Nanobody design against a PadR family transcriptional regulator

The site on this PadR family transcriptional regulator from Alphaproteobacteria posed a mixed chemical problem. Its helices presented tyrosine, proline and methionine surfaces, its strands offered a tryptophan and backbone groups available for hydrogen bonding, and charges of both signs lay among them. A binder had to cover the nonpolar patches while accommodating their polar neighbours.

Target sequence: MTRTRVPSPQTKKILSALLDEGDRGDYGYELIRRLGIKSGTLYPILMRLADQGFMEAEWRDPSPPGRPPRQVYRLTARGVELARQNPPELGRNVRASTGPATA

Starting nanobody: QVQLVESGGGLVQAGGSLRLSCAASGNIFRIFNVGWYRQTPGSQRELVATIEGGDLNYAGNTNYVDSVKGRFTISGDNAKNTVYLQMSSLKPEDTAVYYCNLGVRRPGSRKMDFYWGQGTQVTVSS

Modelled complex:
Amino acid sequence: MTRTRVPSPQTKKILSALLDEGDRGDYGYELIRRLGIKSGTLYPILMRLADQGFMEAEWRDPSPPGRPPRQVYRLTARGVELARQNPPELGRNVRASTGPATA
Amino acid sequence: QVQLVESGGGLVQAGGSLRLSCAASGNIFRIFNVGWYRQTPGSQRELVATIEGGDLNYAGNTNYVDSVKGRFTISGDNAKNTVYLQMSSLKPEDTAVYYCNLGVRRPGSRKMDFYWGQGTQVTVSS
Repeated sequence: MTRTRVPSPQTKKILSALLDEGDRGDYGYELIRRLGIKSGTLYPILMRLADQGFMEAEWRDPSPPGRPPRQVYRLTARGVELARQNPPELGRNVRASTGPATA
Repeated sequence: QVQLVESGGGLVQAGGSLRLSCAASGNIFRIFNVGWYRQTPGSQRELVATIEGGDLNYAGNTNYVDSVKGRFTISGDNAKNTVYLQMSSLKPEDTAVYYCNLGVRRPGSRKMDFYWGQGTQVTVSS
């Protein structure tokens, strides 16, 4: 059986969003808000990407004390390659070229 | 080197309750992410509920899928490295294998590793 492994449209959106954030990564609640997706869609995709080595999570220390610690999600090197090979469909809601992320 | 032990599944009548537990052991500094998923034959695993963040008892970090809101409660106990899914008002549609998924931070690391349990069967008879 041929393995085409084309990511779903929602997976492509998540990959693109994480690619734009680069090394900073992004929070789960921001991905939900920014992409207009529900937690029931986001978290299974993130866990599959982690299982396949395309995504990792890191604990981020609270920046004033007393705030709850939070985790960020970001692409691995393999995940960056996957994202670049699978851009979201052209049309509405596609971000303009380079984002404002640091670099 | 991290092992998850799930318990609390079984057969229950519609309208009944079950409490699932997922206990983690091994080289663990902190459980930081919790998910309960379920799967029926022929389908992908689907999210049921999640806690995201370092405080397992902070309700602001929880999310539920619509089909279980008001009936299921996810929680955890950092001192026992154990997480729970309290299921109430169970329906035949809740019949599935339930899996815990834990994000674990090891001592000396900022990265988290994710672990899956082996699953526990929940069967709700009508």

Every structure and binding outcome here came from computation, not from experiment. A script made each candidate by changing the baseline, the best design up to that point. Numbering runs sequentially along each chain rather than by an antibody scheme, and residues belong to the nanobody unless identified as the target's.

Candidate 1. The change p.Arg110Glu reversed a charge in CDR3. The arginine had packed against target Glu58 and formed a salt bridge with it, while its backbone hydrogen-bonded to that of target Trp59. The candidate was predicted to bind much more weakly and was dropped. No reliable binding mode emerged, plausibly because the new carboxylate repelled the target's glutamate.

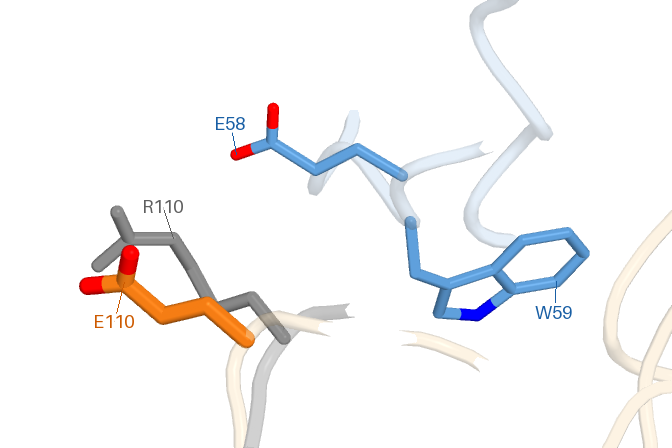
The change p.Arg110Glu beside target Glu58 and Trp59, with the old side chain gray, the new one orange and target residues blue. Throughout, dashed lines are the polar contacts of just the one model drawn; only those that persist from model to model count as bonds in the text.

Candidate 2. In CDR1, p.Phe32Gly removed a ring that had rested on target Trp59. This was expected to enhance affinity, and the candidate became the baseline. Glycine only grazed target Trp59 and Gln71, so added contact did not explain the gain. The phenyl ring may have fitted awkwardly beside the tryptophan.

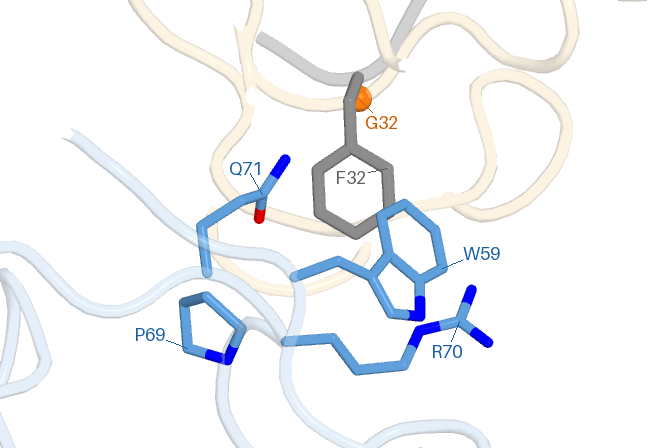
The change p.Phe32Gly with target Trp59, Pro69, Arg70 and Gln71.

Candidate 3. The change p.Glu52Gly deleted a CDR2 side chain that had packed against target Tyr43 and Tyr73 and hydrogen-bonded to both. Predicted binding was far weaker, and the baseline stood. The complex could not be modelled with confidence, probably because glycine left nothing to accept those hydrogen bonds.

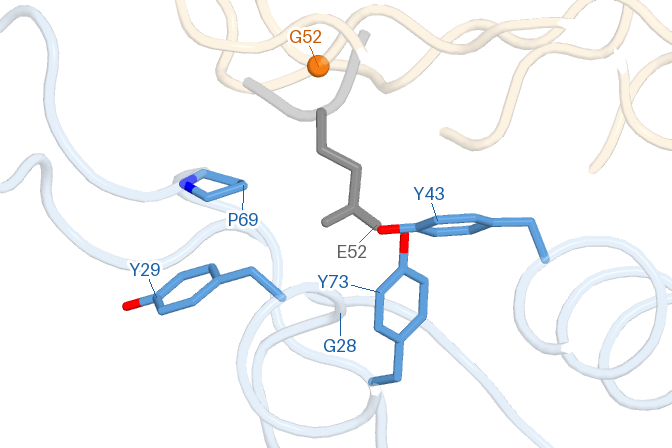
The change p.Glu52Gly, laid onto the earlier pose, among target Gly28, Tyr29, Tyr43, Pro69 and Tyr73.

Candidate 4. Here p.Gly32Pro in CDR1 joined p.Gly53Ser and p.Asp55Asn in CDR2. Gly32 had brushed target Trp59 and Gln71, Gly53 had skimmed target Pro69, Arg70 and Gln71, and Asp55 had no lasting contact. Expected affinity was about the same, so none was kept. Proline packed against target Trp59, serine made only glancing contacts, and asparagine stayed unengaged.

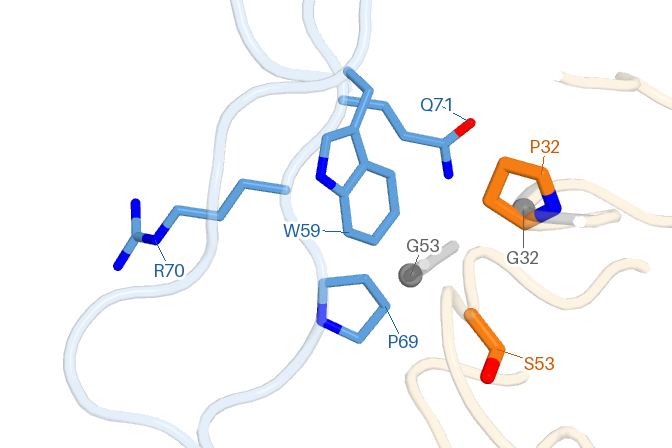
The changes p.Gly32Pro and p.Gly53Ser near target Trp59, Pro69, Arg70 and Gln71.

Candidate 5. In CDR3, p.Phe114Leu replaced a ring that had spanned target Met47 and Ala50 on a helix and target Ala57 on a strand. The change was expected to reduce affinity sharply and was discarded. Leucine reached only the methionine. Hydrophobicity alone seemed insufficient, since covering the two short alanines apparently required the ring's breadth.

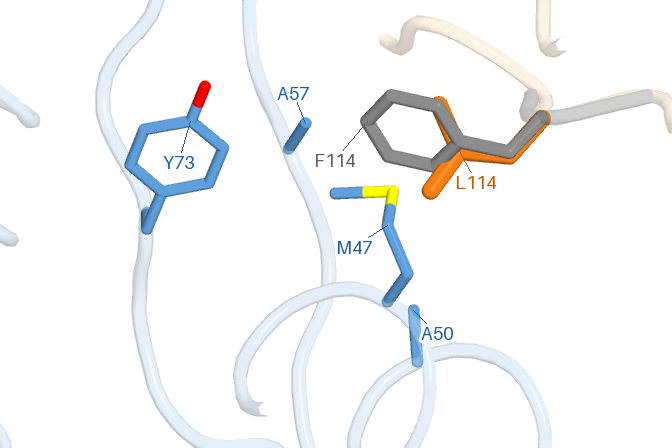
The change p.Phe114Leu with target Met47, Ala50, Ala57 and Tyr73.

Candidate 6. This combined p.Gly53Asn in CDR2 with p.Arg105Tyr and p.Arg110His in CDR3. Gly53 had made light contacts and Arg105 had leaned on target Trp59, while Arg110 held its salt bridge and backbone bond near the like charge of target Arg60. The candidate was predicted to bind much more weakly and was set aside. Tyr105 kept the packing and hydrogen-bonded to target Gln71, which Asn53 grazed, but His110 retained only the backbone bond. Both position 110 and Met112 lost contact with target Glu58, a possible cost that could not be assigned to one change.

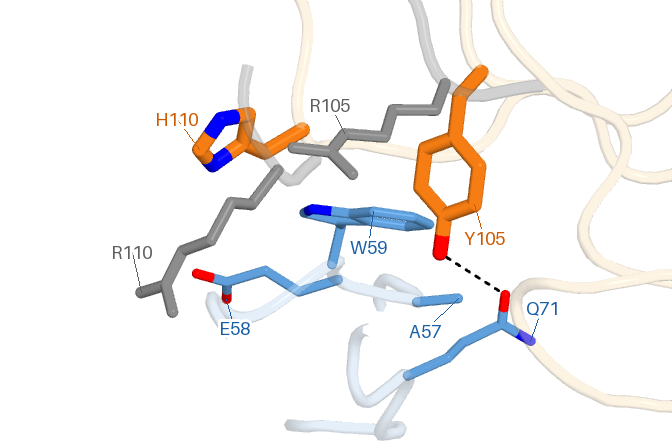
The changes p.Arg110His and p.Arg105Tyr beside target Ala57, Glu58, Trp59 and Gln71.

Candidate 7. Each CDR received one change: p.Arg30Ser, p.Tyr58Met and p.Ser109Thr. Arg30 had lain against target Trp59, close to target Arg70, while the other two had no persistent contact. The candidate was predicted to bind more tightly, and all three changes entered the baseline. Ser30 kept the tryptophan contact, and Met58 and Thr109 remained unengaged. In the framework, Tyr37 gained packing against target Met47, and Gln44 a hydrogen bond to target Arg48. Relief of charge repulsion was a plausible reason, though no change was tested alone.

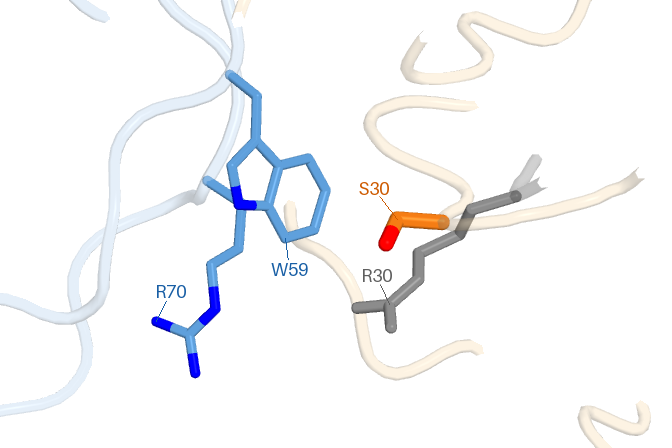
The change p.Arg30Ser with target Trp59 and Arg70.

Candidate 8. The change p.Glu52Tyr put an aromatic ring into CDR2. In this baseline, the glutamate had hydrogen-bonded to target Tyr43 and the backbone of target Gly28 and Tyr29, while packing against target Gly28, Tyr29 and Pro69. A large reduction in affinity was expected, so glutamate stayed. No dependable pose resulted; a bulky, neutral phenol probably could not reproduce the carboxylate's several bonds.

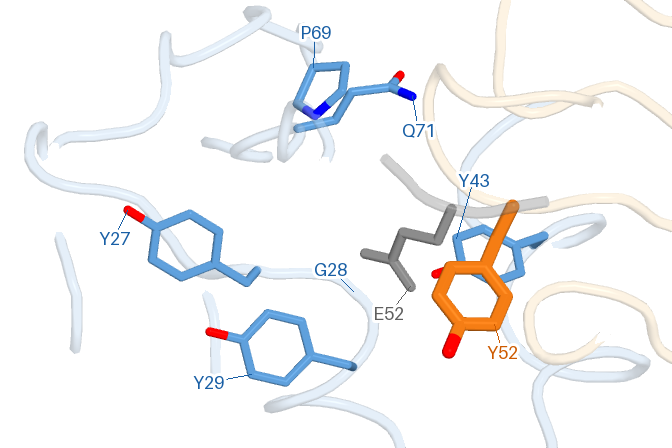
The change p.Glu52Tyr among target Tyr27, Gly28, Tyr29, Tyr43, Pro69 and Gln71.

Candidate 9. Two CDR1 reversions, p.Ser30Arg and p.Gly32Phe, accompanied p.Asp113His in CDR3. Ser30 had packed against target Trp59, Gly32 had grazed it, and Asp113 had no regular partner. The set was predicted to bind far more weakly and was rejected. Phe32 met the tryptophan again, but Arg30 lost contact, and hydrogen bonds from Asn33 to target Gln71 and from Gln44 to target Arg48 disappeared. The restored side chains may have shifted the nanobody, although the histidine could also have contributed.

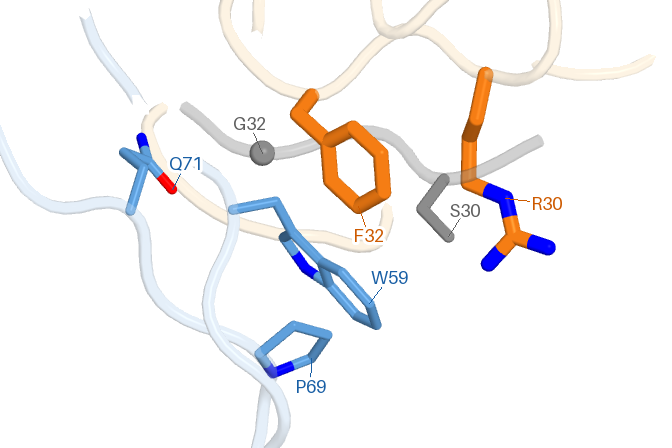
The changes p.Gly32Phe and p.Ser30Arg near target Trp59, Pro69 and Gln71.

Candidate 10. In CDR3, p.Met112Val shortened a residue that had shared a backbone hydrogen bond with target Ala57 and packed against target Ala57, Glu58, Trp59 and Gln71. Predicted affinity was essentially unchanged, and methionine was retained. Valine preserved all those contacts, perhaps because its branched side chain suits the extended backbone used in pairing with a strand.

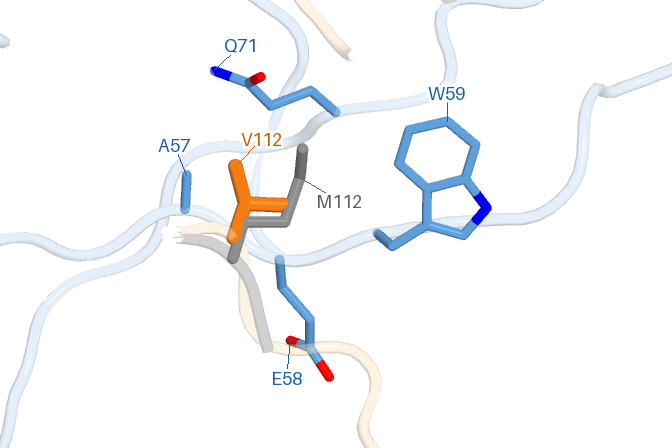
The change p.Met112Val against target Ala57, Glu58, Trp59 and Gln71.

Candidate 11. CDR3 took p.Arg105Thr, p.Arg110Ser and p.Phe114Arg together. The arginines had engaged target Trp59 through packing and a backbone bond, respectively, and Phe114 had covered target Met47, Ala50, Ala57 and Tyr73. The changes were expected to reduce affinity greatly and were not kept. The nanobody could not be placed reliably. Putting a charge on the phenylalanine's nonpolar patch was a likely cause, but was not isolated.

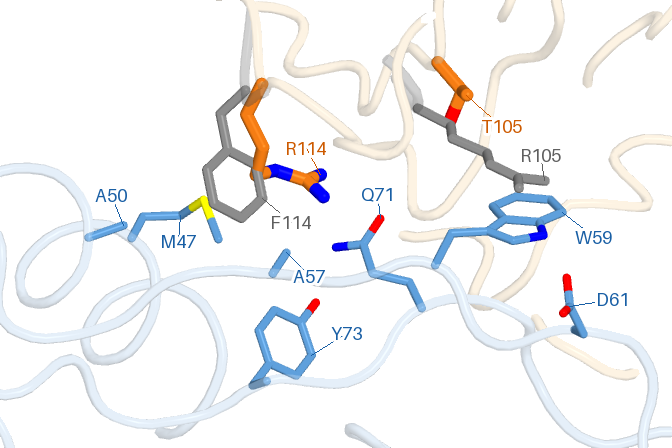
The changes p.Phe114Arg and p.Arg105Thr, laid onto the earlier pose, with target residues including Met47, Ala50, Ala57 and Trp59.

Candidate 12. This paired p.Ser30Phe and p.Ile31Leu in CDR1 with p.Arg110Asp in CDR3. All three old residues had met target Trp59: Ser30 by packing, Ile31 faintly and Arg110 through its backbone. Much weaker binding was predicted, leaving the baseline in place. There was no trustworthy pose to inspect. An acid near target Glu58 echoed candidate 1, though the CDR1 changes may have added to the loss.

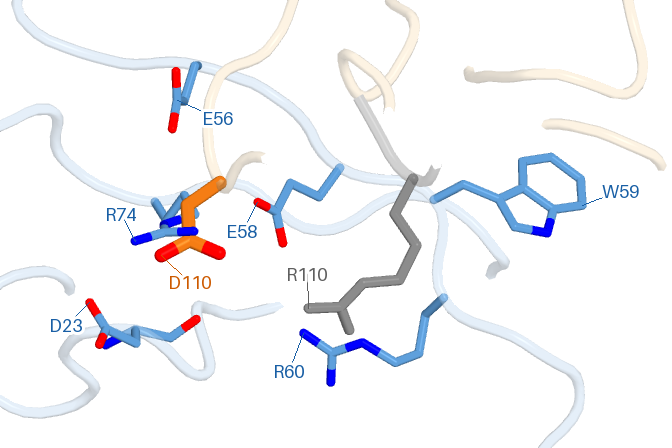
The change p.Arg110Asp, laid onto the earlier pose, with target residues including Glu56, Glu58, Trp59 and Arg60.

Candidate 13. The change p.Arg106Phe replaced a CDR3 residue with no sustained target contact. The candidate was predicted to bind much more weakly and was dropped. Phenylalanine found no partner either. Ser30 lost target Trp59 and Asn33 lost target Gln71, while Gly54 and Asn61 gained hydrogen bonds to target Pro69 and Arg70, respectively. The effect seemed indirect, perhaps acting through loop shape.

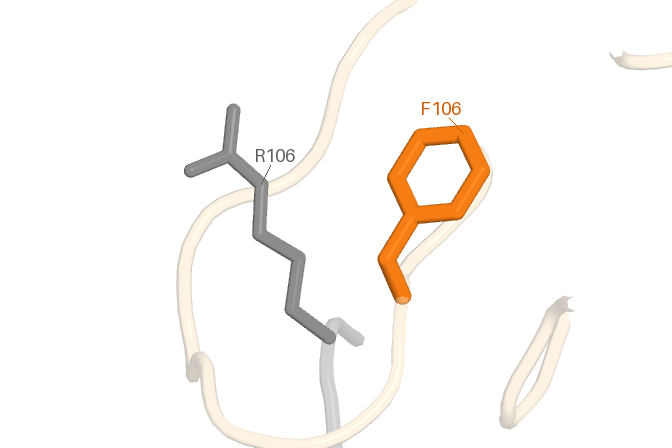
The change p.Arg106Phe, with no target residue close enough to draw.

Candidate 14. Changes spanned the three CDRs: p.Ser30Ala, p.Thr50Leu and p.Arg110Leu. Ser30 had touched target Trp59, Thr50 had touched target Tyr43, and Arg110 had made its backbone bond near target Arg60. Expected affinity stayed about level, and the baseline was kept. Ala30 and Leu50 preserved the packing, while Leu110 kept the backbone bond and also lay against the tryptophan. Contacts around Glu52 rearranged, and Asn33 lost its bond to target Gln71. A positive charge at position 110 thus appeared dispensable, at least in this combination.

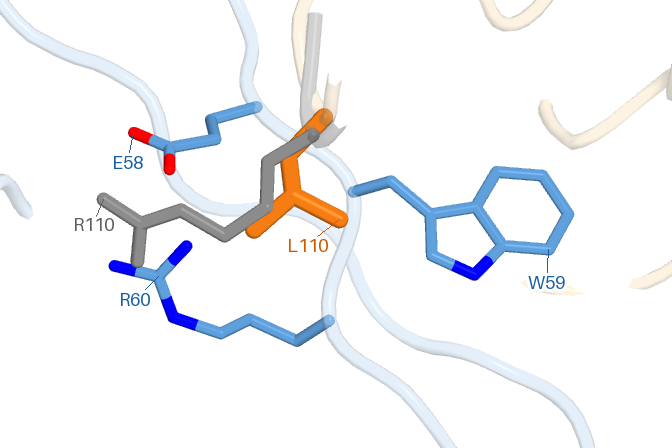
The change p.Arg110Leu beside target Glu58, Trp59 and Arg60.

Candidate 15. The change p.Glu52Asp removed one methylene from the CDR2 acid that had bonded to target Gly28, Tyr29 and Tyr43. It was expected to reduce affinity steeply and was discarded. Aspartate kept the bond to target Tyr43 and contact with target Pro69, but lost both bonds to the target's backbone. The charge was the same, so the shorter reach was probably responsible.

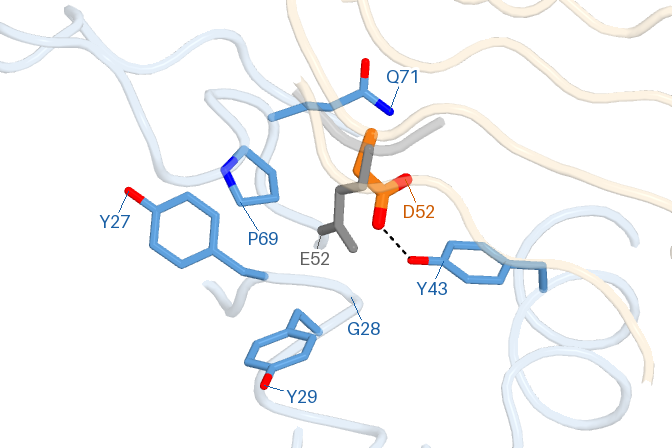
The change p.Glu52Asp among target Tyr27, Gly28, Tyr29, Tyr43, Pro69 and Gln71.

Candidate 16. With p.Glu52Gln, the same glutamate, which had linked target Tyr43 to the target's backbone, became a neutral amide of similar length. The candidate was predicted to bind more weakly and was not adopted. Glutamine packed against target Tyr43 and hydrogen-bonded to target Tyr73, but left target Gly28 and Tyr29. The milder loss suggested that length helped, while that backbone site preferred a carboxylate.

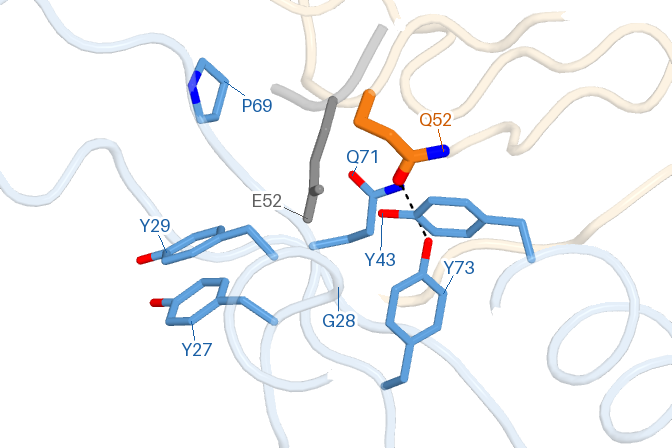
The change p.Glu52Gln with target residues including Gly28, Tyr29, Tyr43 and Tyr73.

Candidate 17. The changes p.Asn57Asp and p.Met58Tyr in CDR2 and p.Asp113Pro in CDR3 altered residues without stable target contacts. Weaker binding was predicted, and the baseline held. The new residues were likewise unengaged, but Glu52 lost packing against target Tyr29 and Pro69, while Asn101 gained it against target Met47. Direct contacts gave no explanation; a change in loop conformation was one possibility.

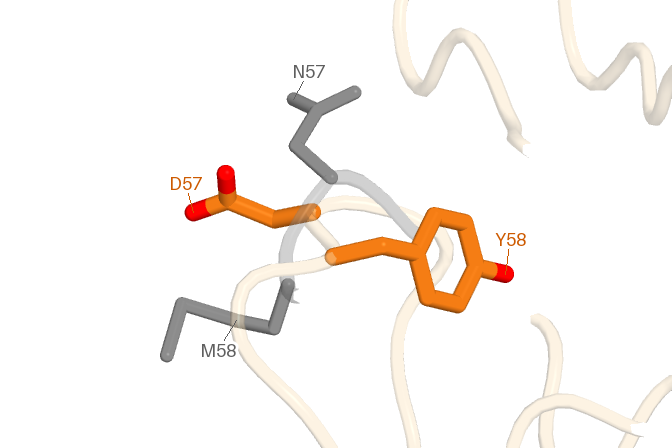
The changes p.Met58Tyr and p.Asn57Asp, with the old binder laid onto the new pose and no target residue close enough to draw.

Candidate 18. In CDR1, p.Gly32Arg added a long side chain where glycine had brushed target Trp59 and Gln71. Predicted binding was about as tight as before, so glycine remained. Arginine packed against the tryptophan and Glu52 gained contacts with target Tyr43 and Tyr73, but Ser30 lost its packing and Asn33 its hydrogen bonds. Gains and losses may have cancelled, and size alone did not appear to govern this position.

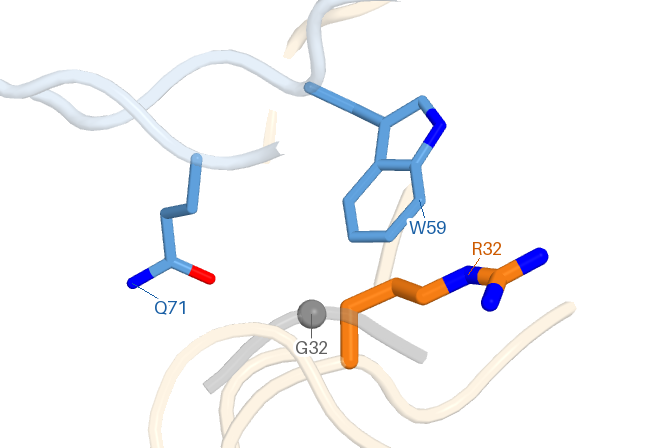
The change p.Gly32Arg near target Trp59 and Gln71.

Candidate 19. This combined p.Ser30Arg in CDR1, p.Leu56Ile in CDR2 and p.Arg105Pro in CDR3. Ser30 and Arg105 had rested on target Trp59, while Leu56 had no consistent contact. The set was expected to reduce affinity greatly and was rejected. Arg30 and Pro105 still met the tryptophan, Ile56 stayed free, and Lys111 gained packing against target Glu56, so the contacts did not account for the loss. Renewed charge repulsion or proline's backbone constraint may have contributed.

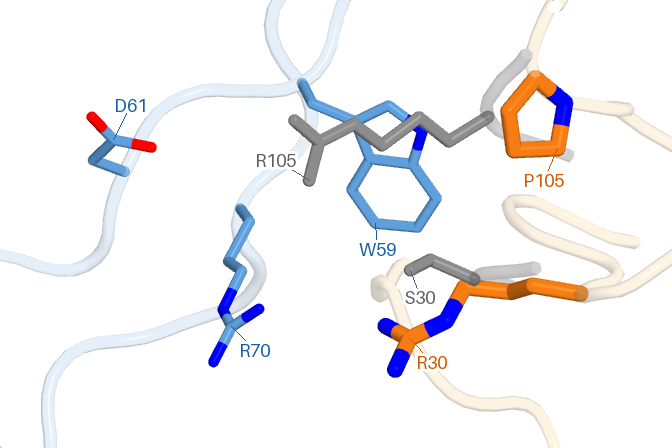
The changes p.Ser30Arg and p.Arg105Pro with target Trp59, Asp61 and Arg70.

The best design overall was candidate 7, carrying p.Arg30Ser, p.Phe32Gly, p.Tyr58Met and p.Ser109Thr. It was predicted to bind much more tightly than the starting nanobody, with a confidently modelled interface.

Final nanobody: QVQLVESGGGLVQAGGSLRLSCAASGNIFSIGNVGWYRQTPGSQRELVATIEGGDLNMAGNTNYVDSVKGRFTISGDNAKNTVYLQMSSLKPEDTAVYYCNLGVRRPGTRKMDFYWGQGTQVTVSS

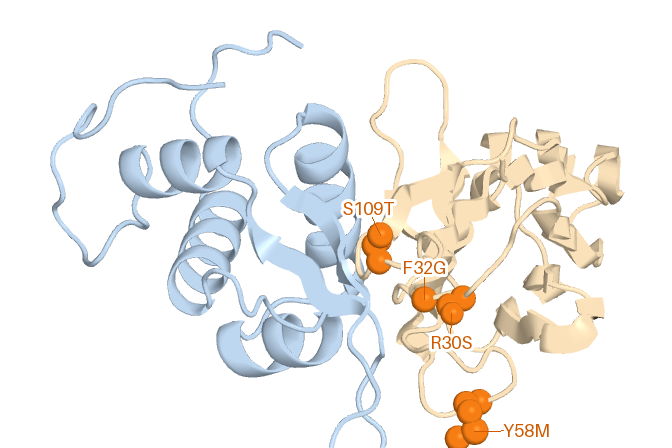
The whole final complex, with the target pale blue, the binder pale orange and side chains that differ from the start as orange spheres.

Against this target, the predictions most clearly favored glutamate at position 52, with the reach and charge to engage target Tyr43 and the backbone of target Gly28 and Tyr29, and phenylalanine at 114, across target Met47, Ala50, Ala57 and Tyr73. Positions 110 and 112 paired with the target's strand through their backbones. Methionine or valine served at 112, and arginine or, in one combination, leucine at 110. Asn33, Thr50 and Arg105 added modelled contacts, as did framework residues Tyr37, Gln44, Leu47, Asn63, Asp66 and Trp116, but none was tested alone.

Near target Trp59, the predictions favored designs with serine or alanine at 30 and glycine at 32, where proline and arginine were also tolerated. They disfavored acids at 110, phenylalanine at 32, every replacement tried at 52 and 114, and combinations that restored arginine at 30. They also favored arginine over phenylalanine at 106, even though neither made a steady contact with the target.